Nanobody substitutions against a Lactococcus VRR-NUC domain

This site asks a binder to cover greasy side chains while accommodating the charged ones beside them. The target is a VRR-NUC domain-containing protein from an unclassified Lactococcus. Its strand residues Tyr47, Ile79, Phe81 and Ile82 lie among helices and loops bearing the acids Glu74, Asp84, Glu87 and Glu88 and the bases Arg67 and Arg95. All structures and binding effects here are computed, and none is an experimental observation.

Target sequence: MIAAEKIFENKIKKYLEKNGCYFLKIMGGVPGVPNGTPDILACINGYFVGIEVKRPDGKGRVTQIQRYQLGRIEQAGGIAFIADDWEETKGTIDRIIQLSKAST

Starting nanobody sequence: QVQLQESGGGLVQAGGSLRLSCAGSGRTYSISSMAWFRQAPGKEREFVSSIDLAVGSTVYRDSVKGRFTIARDNAANAVYLQMNSLKPEDTAVYYCAAKTFGSLHFYWGQGTQVTVSS

Predicted starting complex, target first:
Amino acid sequence: MIAAEKIFENKIKKYLEKNGCYFLKIMGGVPGVPNGTPDILACINGYFVGIEVKRPDGKGRVTQIQRYQLGRIEQAGGIAFIADDWEETKGTIDRIIQLSKAST
Amino acid sequence: QVQLQESGGGLVQAGGSLRLSCAGSGRTYSISSMAWFRQAPGKEREFVSSIDLAVGSTVYRDSVKGRFTIARDNAANAVYLQMNSLKPEDTAVYYCAAKTFGSLHFYWGQGTQVTVSS
């Protein structure tokens, strides 16, 4: 049985692949990975993007350490967001794809 | 790390129209949504309208529905509020606001005065 969050995360991964984005799935609780590291780290249109994946039913919680890690990415000039709705997540990825390229 | 500047306010007769603009500078690529708020003298700041920059969905305060339209100019990193059929009760300082993805930061402009004479 696949949890709703994992099904949603797989949908995000497939969409990133479809759009030619490079990404890594980050496994929590392993040595060398700081607590609160976003579930997906991606390169989209040249931007470093951190994606914290939550249940699309609105029952997921974003912890303080997760918000801290997302904030560090943003402070460094990357993009960081919480994915908890497919239409909003798809729209966010599409918008990043349409930005002026980070390397130009 | 985002700066917002409103423009387009002024004095207009009841029934008239104004178009407010909000231009963003700095790390505007990190902005997930933008909104308009307003504050009349002696009153609390109140929500007027918002737009989600990813999906384009809009929300309006009930008292402005059908009269005000919020829109995004994709090319200009700007948000507009078209205000039609203006009433004296619309008189206020109008503020542009923006939030980053995940609501990590929230930014305000300095405001622009809208005065509707009867």

Numbering runs sequentially along each chain, without an antibody scheme. Substitutions are always in the binder. Each variant is made from and compared with the reference, the best design so far.

Q: Does combining R27T, T100Q and G102L improve predicted binding?

A: No, it makes predicted binding worse. In the reference, CDR1 Arg27 hydrogen-bonds to the backbone of target Gln75. In CDR3, Thr100 hydrogen-bonds to target Glu74, and the Gly102 backbone to target Arg67. The variant has no reliable pose, so its contacts are unknown and no single substitution can be blamed.

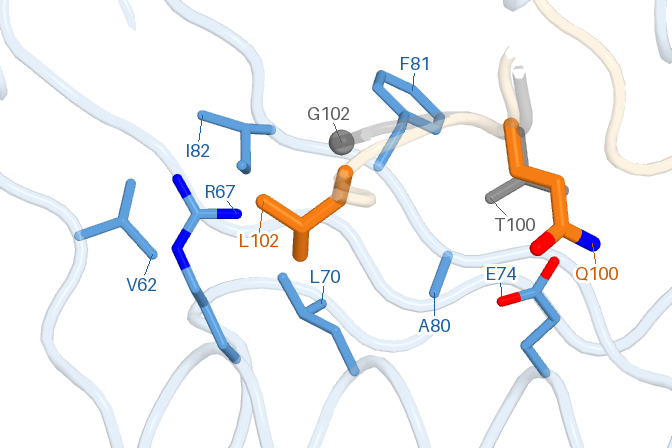
G102L and T100Q laid onto the reference pose near target Arg67, Leu70 and Glu74, with old side chains gray, new ones orange and target residues blue. These views use one predicted model apiece and draw its polar contacts as dashes; some don't hold up in repeat predictions, and the text doesn't count them.

Q: Predict the consequence of Y29F with L53I for target engagement.

A: Probably weaker engagement. CDR1 Tyr29 rests against target Tyr47, Ile79 and Leu99 and hydrogen-bonds to the target's Gly77 backbone, while CDR2 Leu53 lies against target Arg95. Phenylalanine lacks the hydroxyl, and isoleucine branches closer to the backbone. Either could matter, but the variant cannot be placed with confidence.

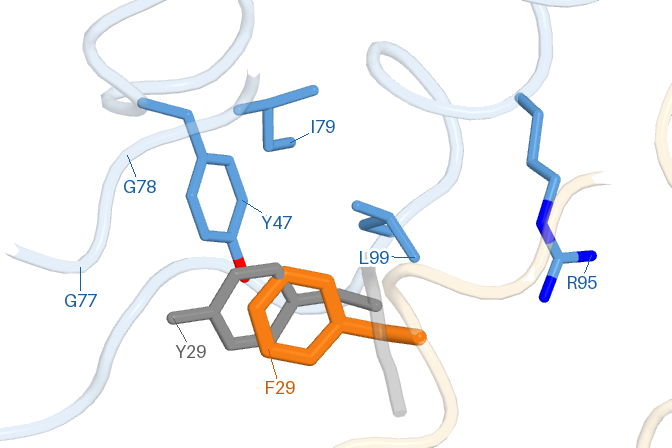
Y29F beside target Tyr47, Gly77, Ile79 and Leu99.

Q: What's the likely effect of G102S with S103R?

A: Likely a gain in binding. Gly102 offers a backbone hydrogen bond to target Arg67, whereas Ser102 hydrogen-bonds to target Glu74 and sits against target Ala80, bonding backbone to backbone. Ser103 has no lasting contact, but Arg103 lies along target Ile82 and forms salt bridges with Asp84 and Glu88.

These additions seem to outweigh the loss of binder Ile31's bond to target Arg95 and binder Phe101's contact with target Ile79. Both substitutions enter the reference and share the credit.

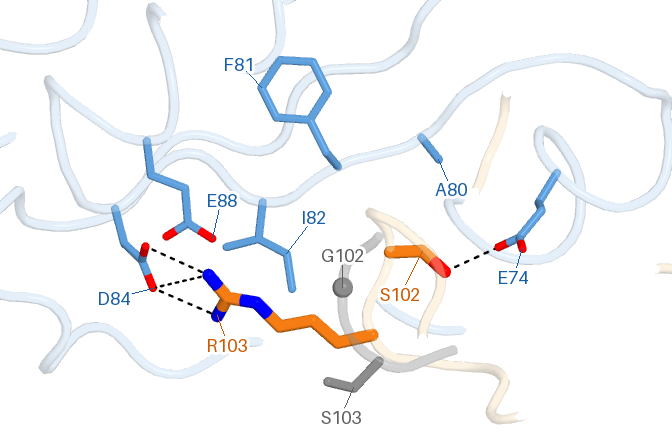
G102S and S103R with target Glu74, Ala80, Ile82, Asp84 and Glu88.

Q: Is the D52G variant predicted to be a stronger binder?

A: Yes, stronger. CDR2 Asp52 holds a negative charge close to target Glu88. Glycine makes no steady contact, and binder Val55 now settles against that glutamate. Relief of charge repulsion is the likely explanation, showing that removing a side chain can help. D52G is carried forward.

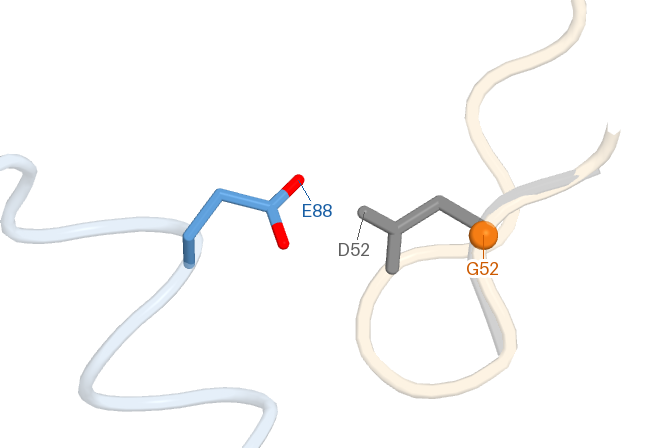
D52G near target Glu88.

Q: Does F101Y improve predicted binding?

A: No, it makes predicted binding far worse. CDR3 Phe101 presses against target Phe81 and Thr92, and the tyrosine variant yields no trustworthy pose. The only addition is a hydroxyl, which suggests that this spot lacks either the room or a hydrogen-bond partner for it.

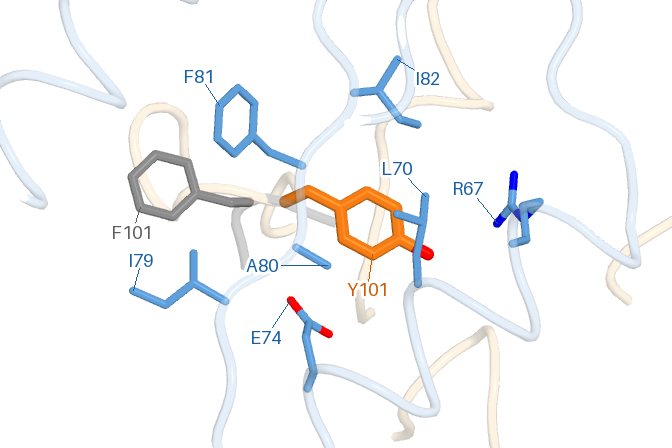
F101Y near target Ile79, Ala80, Phe81 and Ile82.

Q: Predict the consequence of Y29W, A54G and F101I for target engagement.

A: Probably much weaker engagement. Trp29 keeps tyrosine's contacts with target Ile79 and Leu99 but loses Tyr47 and Gly77. In CDR2, Ala54 fits against target Gly91 and Thr92, whereas glycine only grazes Arg95. Ile101 retains target Phe81 and gains a backbone bond with Ile82, but loses Thr92.

The pose shifts. Binder Ile31 regains its bond to target Arg95, while binder Leu53 leaves that residue and Arg27 loses its bonds to the target backbone. Poorer fit at several places may be responsible.

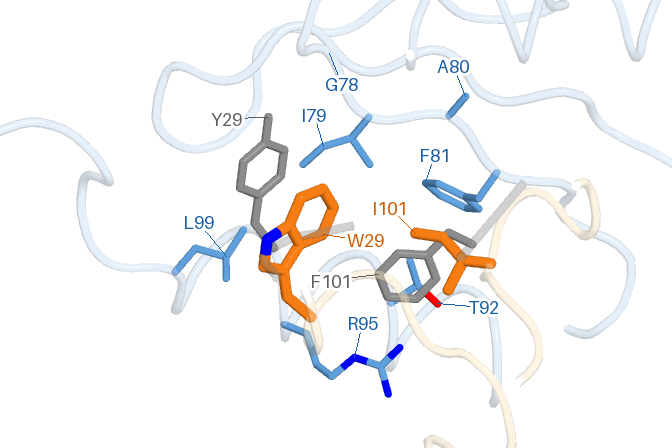
F101I and Y29W with target Ile79, Phe81, Thr92 and Leu99.

Q: What's the likely effect of S30I with F101L?

A: Likely a gain in binding. CDR1 Ser30 has no stable contact, while Ile30 leans on target Glu74. Leu101 preserves phenylalanine's packing with target Phe81 and Thr92 and adds a backbone bond with Ile82. Its smaller side chain may let the backbones approach while still filling the space.

Binder Arg27 also trades target Gln75 for Gly77 and Gly78, as binder Tyr29 releases Gly77. The pair joins the reference, with neither substitution tested alone.

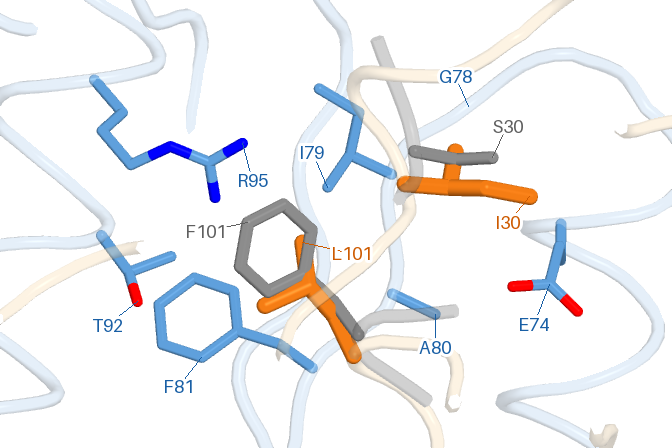
F101L and S30I with target Glu74, Phe81 and Thr92.

Q: Is the A54H, L101V, S102N variant predicted to be a stronger binder?

A: No, it's a much weaker binder in the model. His54 touches target Glu88 and Gly91, as alanine does. The shorter Val101 keeps target Phe81 and the Ile82 backbone bond but no longer reaches Thr92. Asn102 still hydrogen-bonds to target Glu74 but loses the backbone bond with Ala80.

Binder Arg27 loses its hold on target Glu74 and Gly77. New contacts, including binder Tyr29 and Asn77 with target Arg95, apparently cannot make up for these losses.

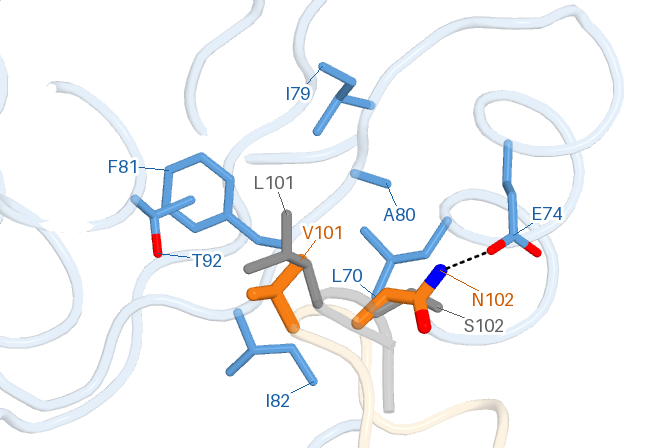
S102N and L101V with target Glu74, Ala80, Phe81 and Thr92.

Q: Does combining V55I, T100S and L101E improve predicted binding?

A: No, it makes predicted binding far worse. Ile55 covers target Glu87 and Glu88 as valine does, and Ser100 hydrogen-bonds to target Glu74, which threonine now only brushes. Glu101 gives up target Phe81, Thr92 and the Ile82 backbone bond for contact with Ile79 and a salt bridge with Arg95.

Binder Leu104 also loses target Leu70, and binder Arg27 its bond to target Gly77. The leading suspect is the charge at 101, since a salt bridge need not repay lost hydrophobic packing.

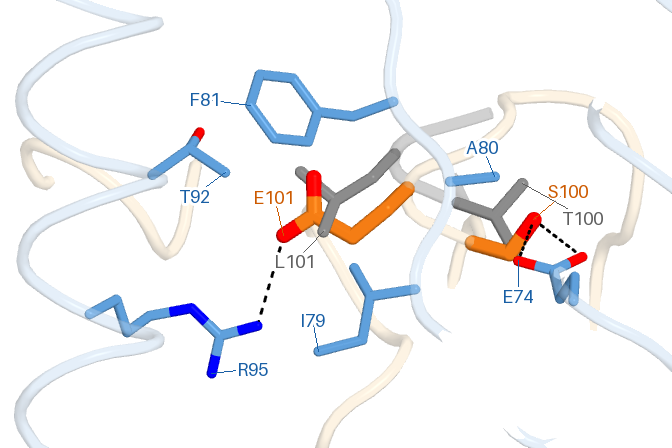
L101E and T100S with target Glu74, Ile79, Phe81 and Arg95.

Q: Predict the consequence of L53W with R103K for target engagement.

A: Probably much weaker engagement. Trp53 lies against target Arg95 as leucine does, and Lys103 keeps arginine's packing with target Ile82 and salt bridge with Asp84. The contacts do not explain the drop. Tryptophan's bulk and lysine's more limited hydrogen bonding are both possible causes.

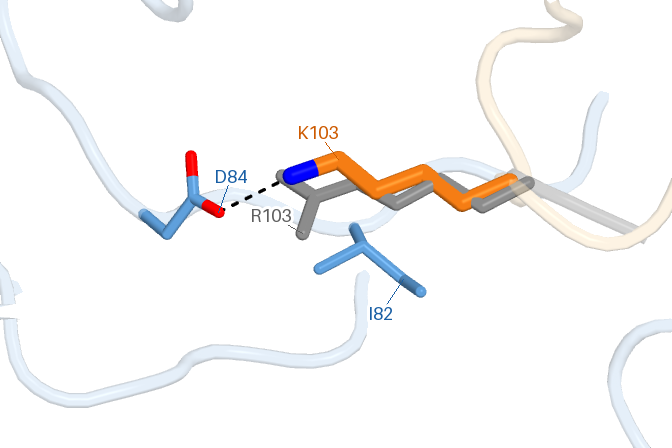
R103K beside target Ile82 and Asp84.

Q: What's the likely effect of S32K, G52N and V55I together?

A: Likely a gain in binding. Neither CDR1 Ser32 nor CDR2 Gly52 holds a steady contact. Lys32 now forms a salt bridge with target Glu88, and Asn52 rests against and hydrogen-bonds to the same acid. Ile55 keeps valine's contacts with target Glu87 and Glu88.

Asparagine resembles the original aspartate in size but is neutral and can donate a hydrogen bond. Better pairing with Glu88 plausibly explains the gain, and all three substitutions pass into the reference.

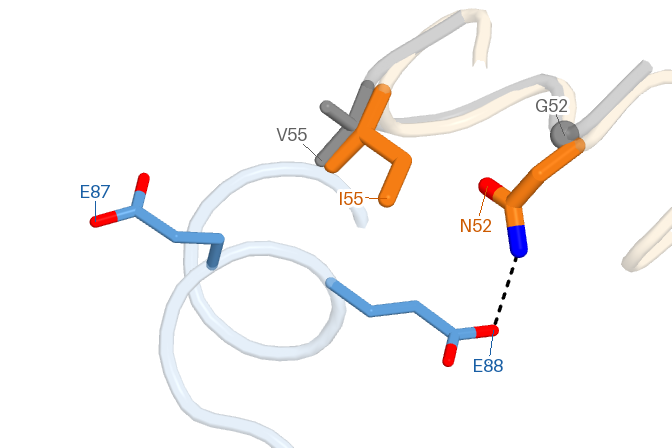
V55I and G52N with target Glu87 and Glu88.

Q: Is the L53W, R103S variant predicted to be a stronger binder?

A: No, it's a far weaker binder in the model. Trp53 again keeps contact with target Arg95. Arg103 lies along target Ile82, hydrogen-bonds to its backbone and pairs with Asp84, whereas serine scarcely reaches Ile82. That loss is a plausible cause, but L53W appears in both this and the lysine variant, so its share is unresolved.

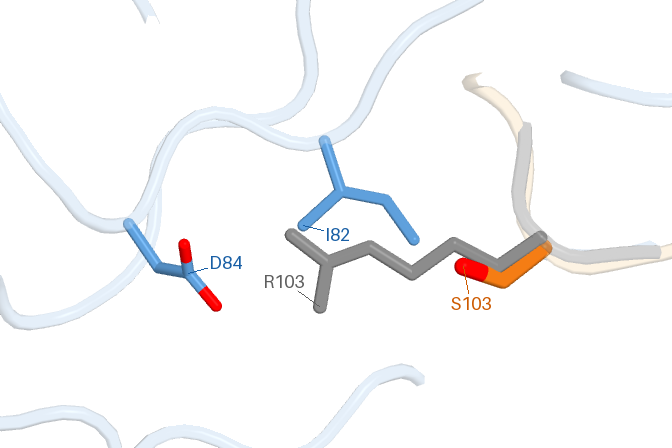
R103S beside target Ile82 and Asp84.

Q: Does S102L improve predicted binding?

A: No, it makes predicted binding worse. Leu102 touches target Leu70, Glu74 and Ala80, but forfeits serine's hydrogen bond to Glu74 and backbone bond with Ala80. Binder Arg27 also loses target Gly77, and binder Asn52 its packing with target Glu88. Added nonpolar contact seems a poor exchange for a small polar residue that lets the backbones meet.

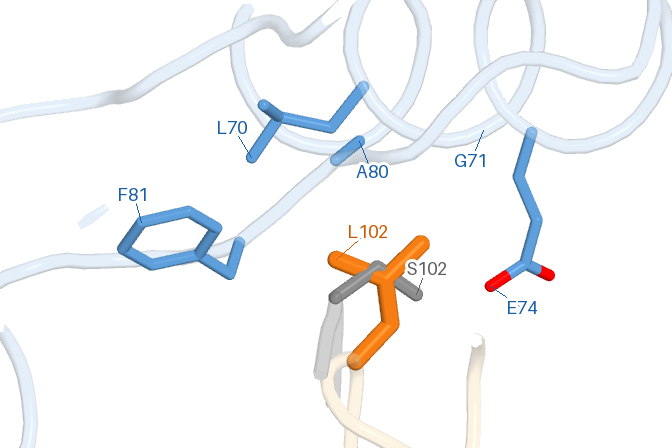
S102L among target Leu70, Glu74 and Ala80.

Q: Predict the consequence of T100V for target engagement.

A: Probably no change in engagement. Valine swaps threonine's hydroxyl for a methyl group, and both make only glancing contact with target Glu74. The hydroxyl appears to contribute little at this stage. The reference keeps Thr100.

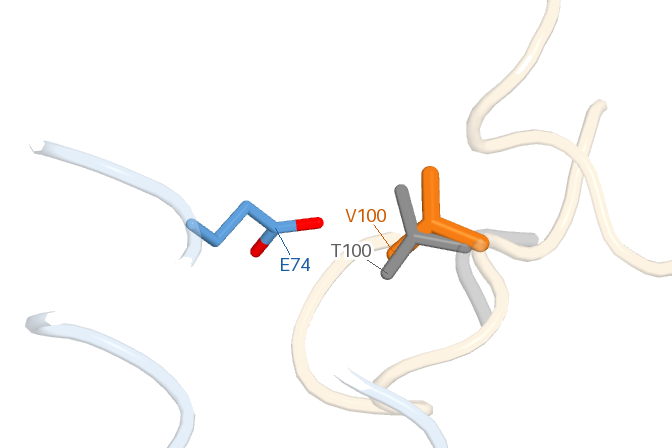
T100V near target Glu74.

Q: What's the likely effect of I30P, S102R and R103V together?

A: Likely a large loss in binding. The substitutions remove Ile30, which leans on target Glu74, Ser102, which bonds to target Glu74 and Ala80, and Arg103, which holds target Ile82 and Asp84. No dependable pose emerges. Proline may distort CDR1, arginine may be too large at 102, and valine cannot form a salt bridge, but these explanations cannot be separated.

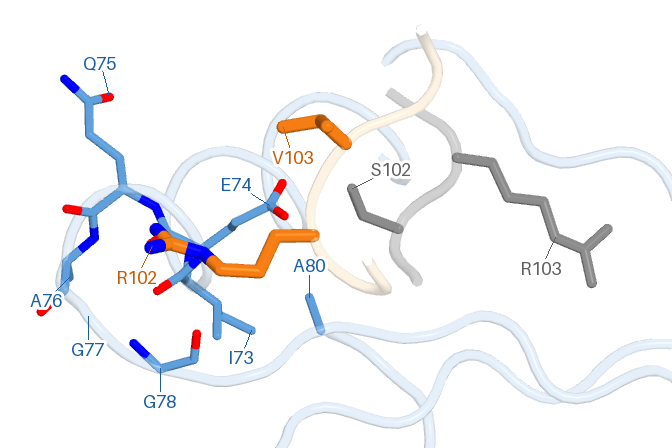
S102R and R103V laid onto the reference pose near target Glu74, Gly78 and Ala80.

Q: Is the N52R, T100S, L104P variant predicted to be a stronger binder?

A: No, it's a much weaker binder in the model. Arg52 replaces asparagine's hydrogen bond to target Glu88 with a salt bridge, but binder Lys32 and Ala54 lose their contacts with that acid. Ser100, like threonine, only skims target Glu74. CDR3 Leu104 lies against target Arg67 and Leu70, whereas proline just grazes Arg67, and binder Ser102 loses its backbone bond with target Ala80. Competition for Glu88 and a distorted CDR3 may both contribute.

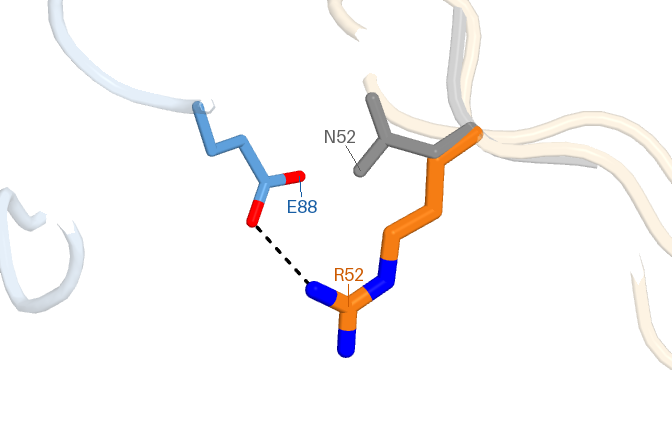
N52R beside target Glu88.

The best design overall is the reference that includes S32K, G52N and V55I. Relative to the start it carries S30I, S32K, D52N, V55I, F101L, G102S and S103R. It is predicted to bind far better, with a confidently modelled interface.

Final nanobody sequence: QVQLQESGGGLVQAGGSLRLSCAGSGRTYIIKSMAWFRQAPGKEREFVSSINLAIGSTVYRDSVKGRFTIARDNAANAVYLQMNSLKPEDTAVYYCAAKTLSRLHFYWGQGTQVTVSS

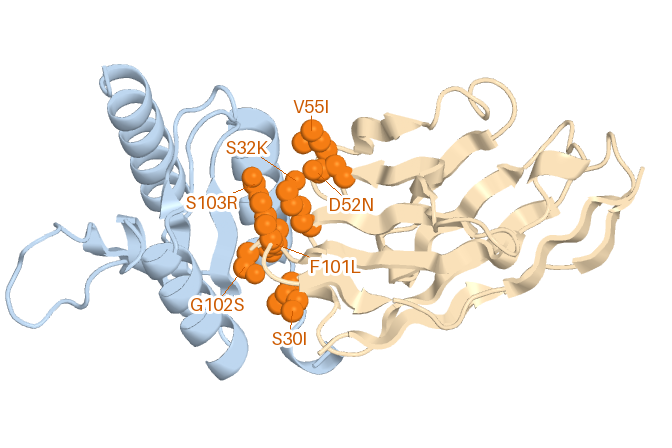
The final complex, with the target pale blue, the binder pale orange and side chains that differ from the start as orange spheres.

The predictions favor a binder whose CDR3 lies closely along the target's strand from Ala80 to Ile82. That means a nonpolar residue at 101 reaching both target Phe81 and Thr92, as leucine does, and a small hydrogen-bonding serine at 102 for target Glu74 and Ala80. Arginine at 103 spans target Ile82 and Asp84, and leucine at 104 covers target Arg67 and Leu70. Position 100 accepts threonine or valine.

Around target Glu88, they favor lysine at binder position 32 and a neutral donor at 52, flanked by Ala54 and Ile55. The binder's Arg27 bonds to the target backbone, its Tyr29 covers target Tyr47, Ile79 and Leu99, its Ile30 meets target Glu74, and its Ile31 and Leu53 meet target Arg95.

The clearest things to avoid are an acid at 52, tyrosine at 101 and leucine at 102. Combined variants also cast doubt on charged or beta-branched residues at 101, tryptophan at 53, replacements for Arg103, and salt bridges gained at the expense of existing contacts.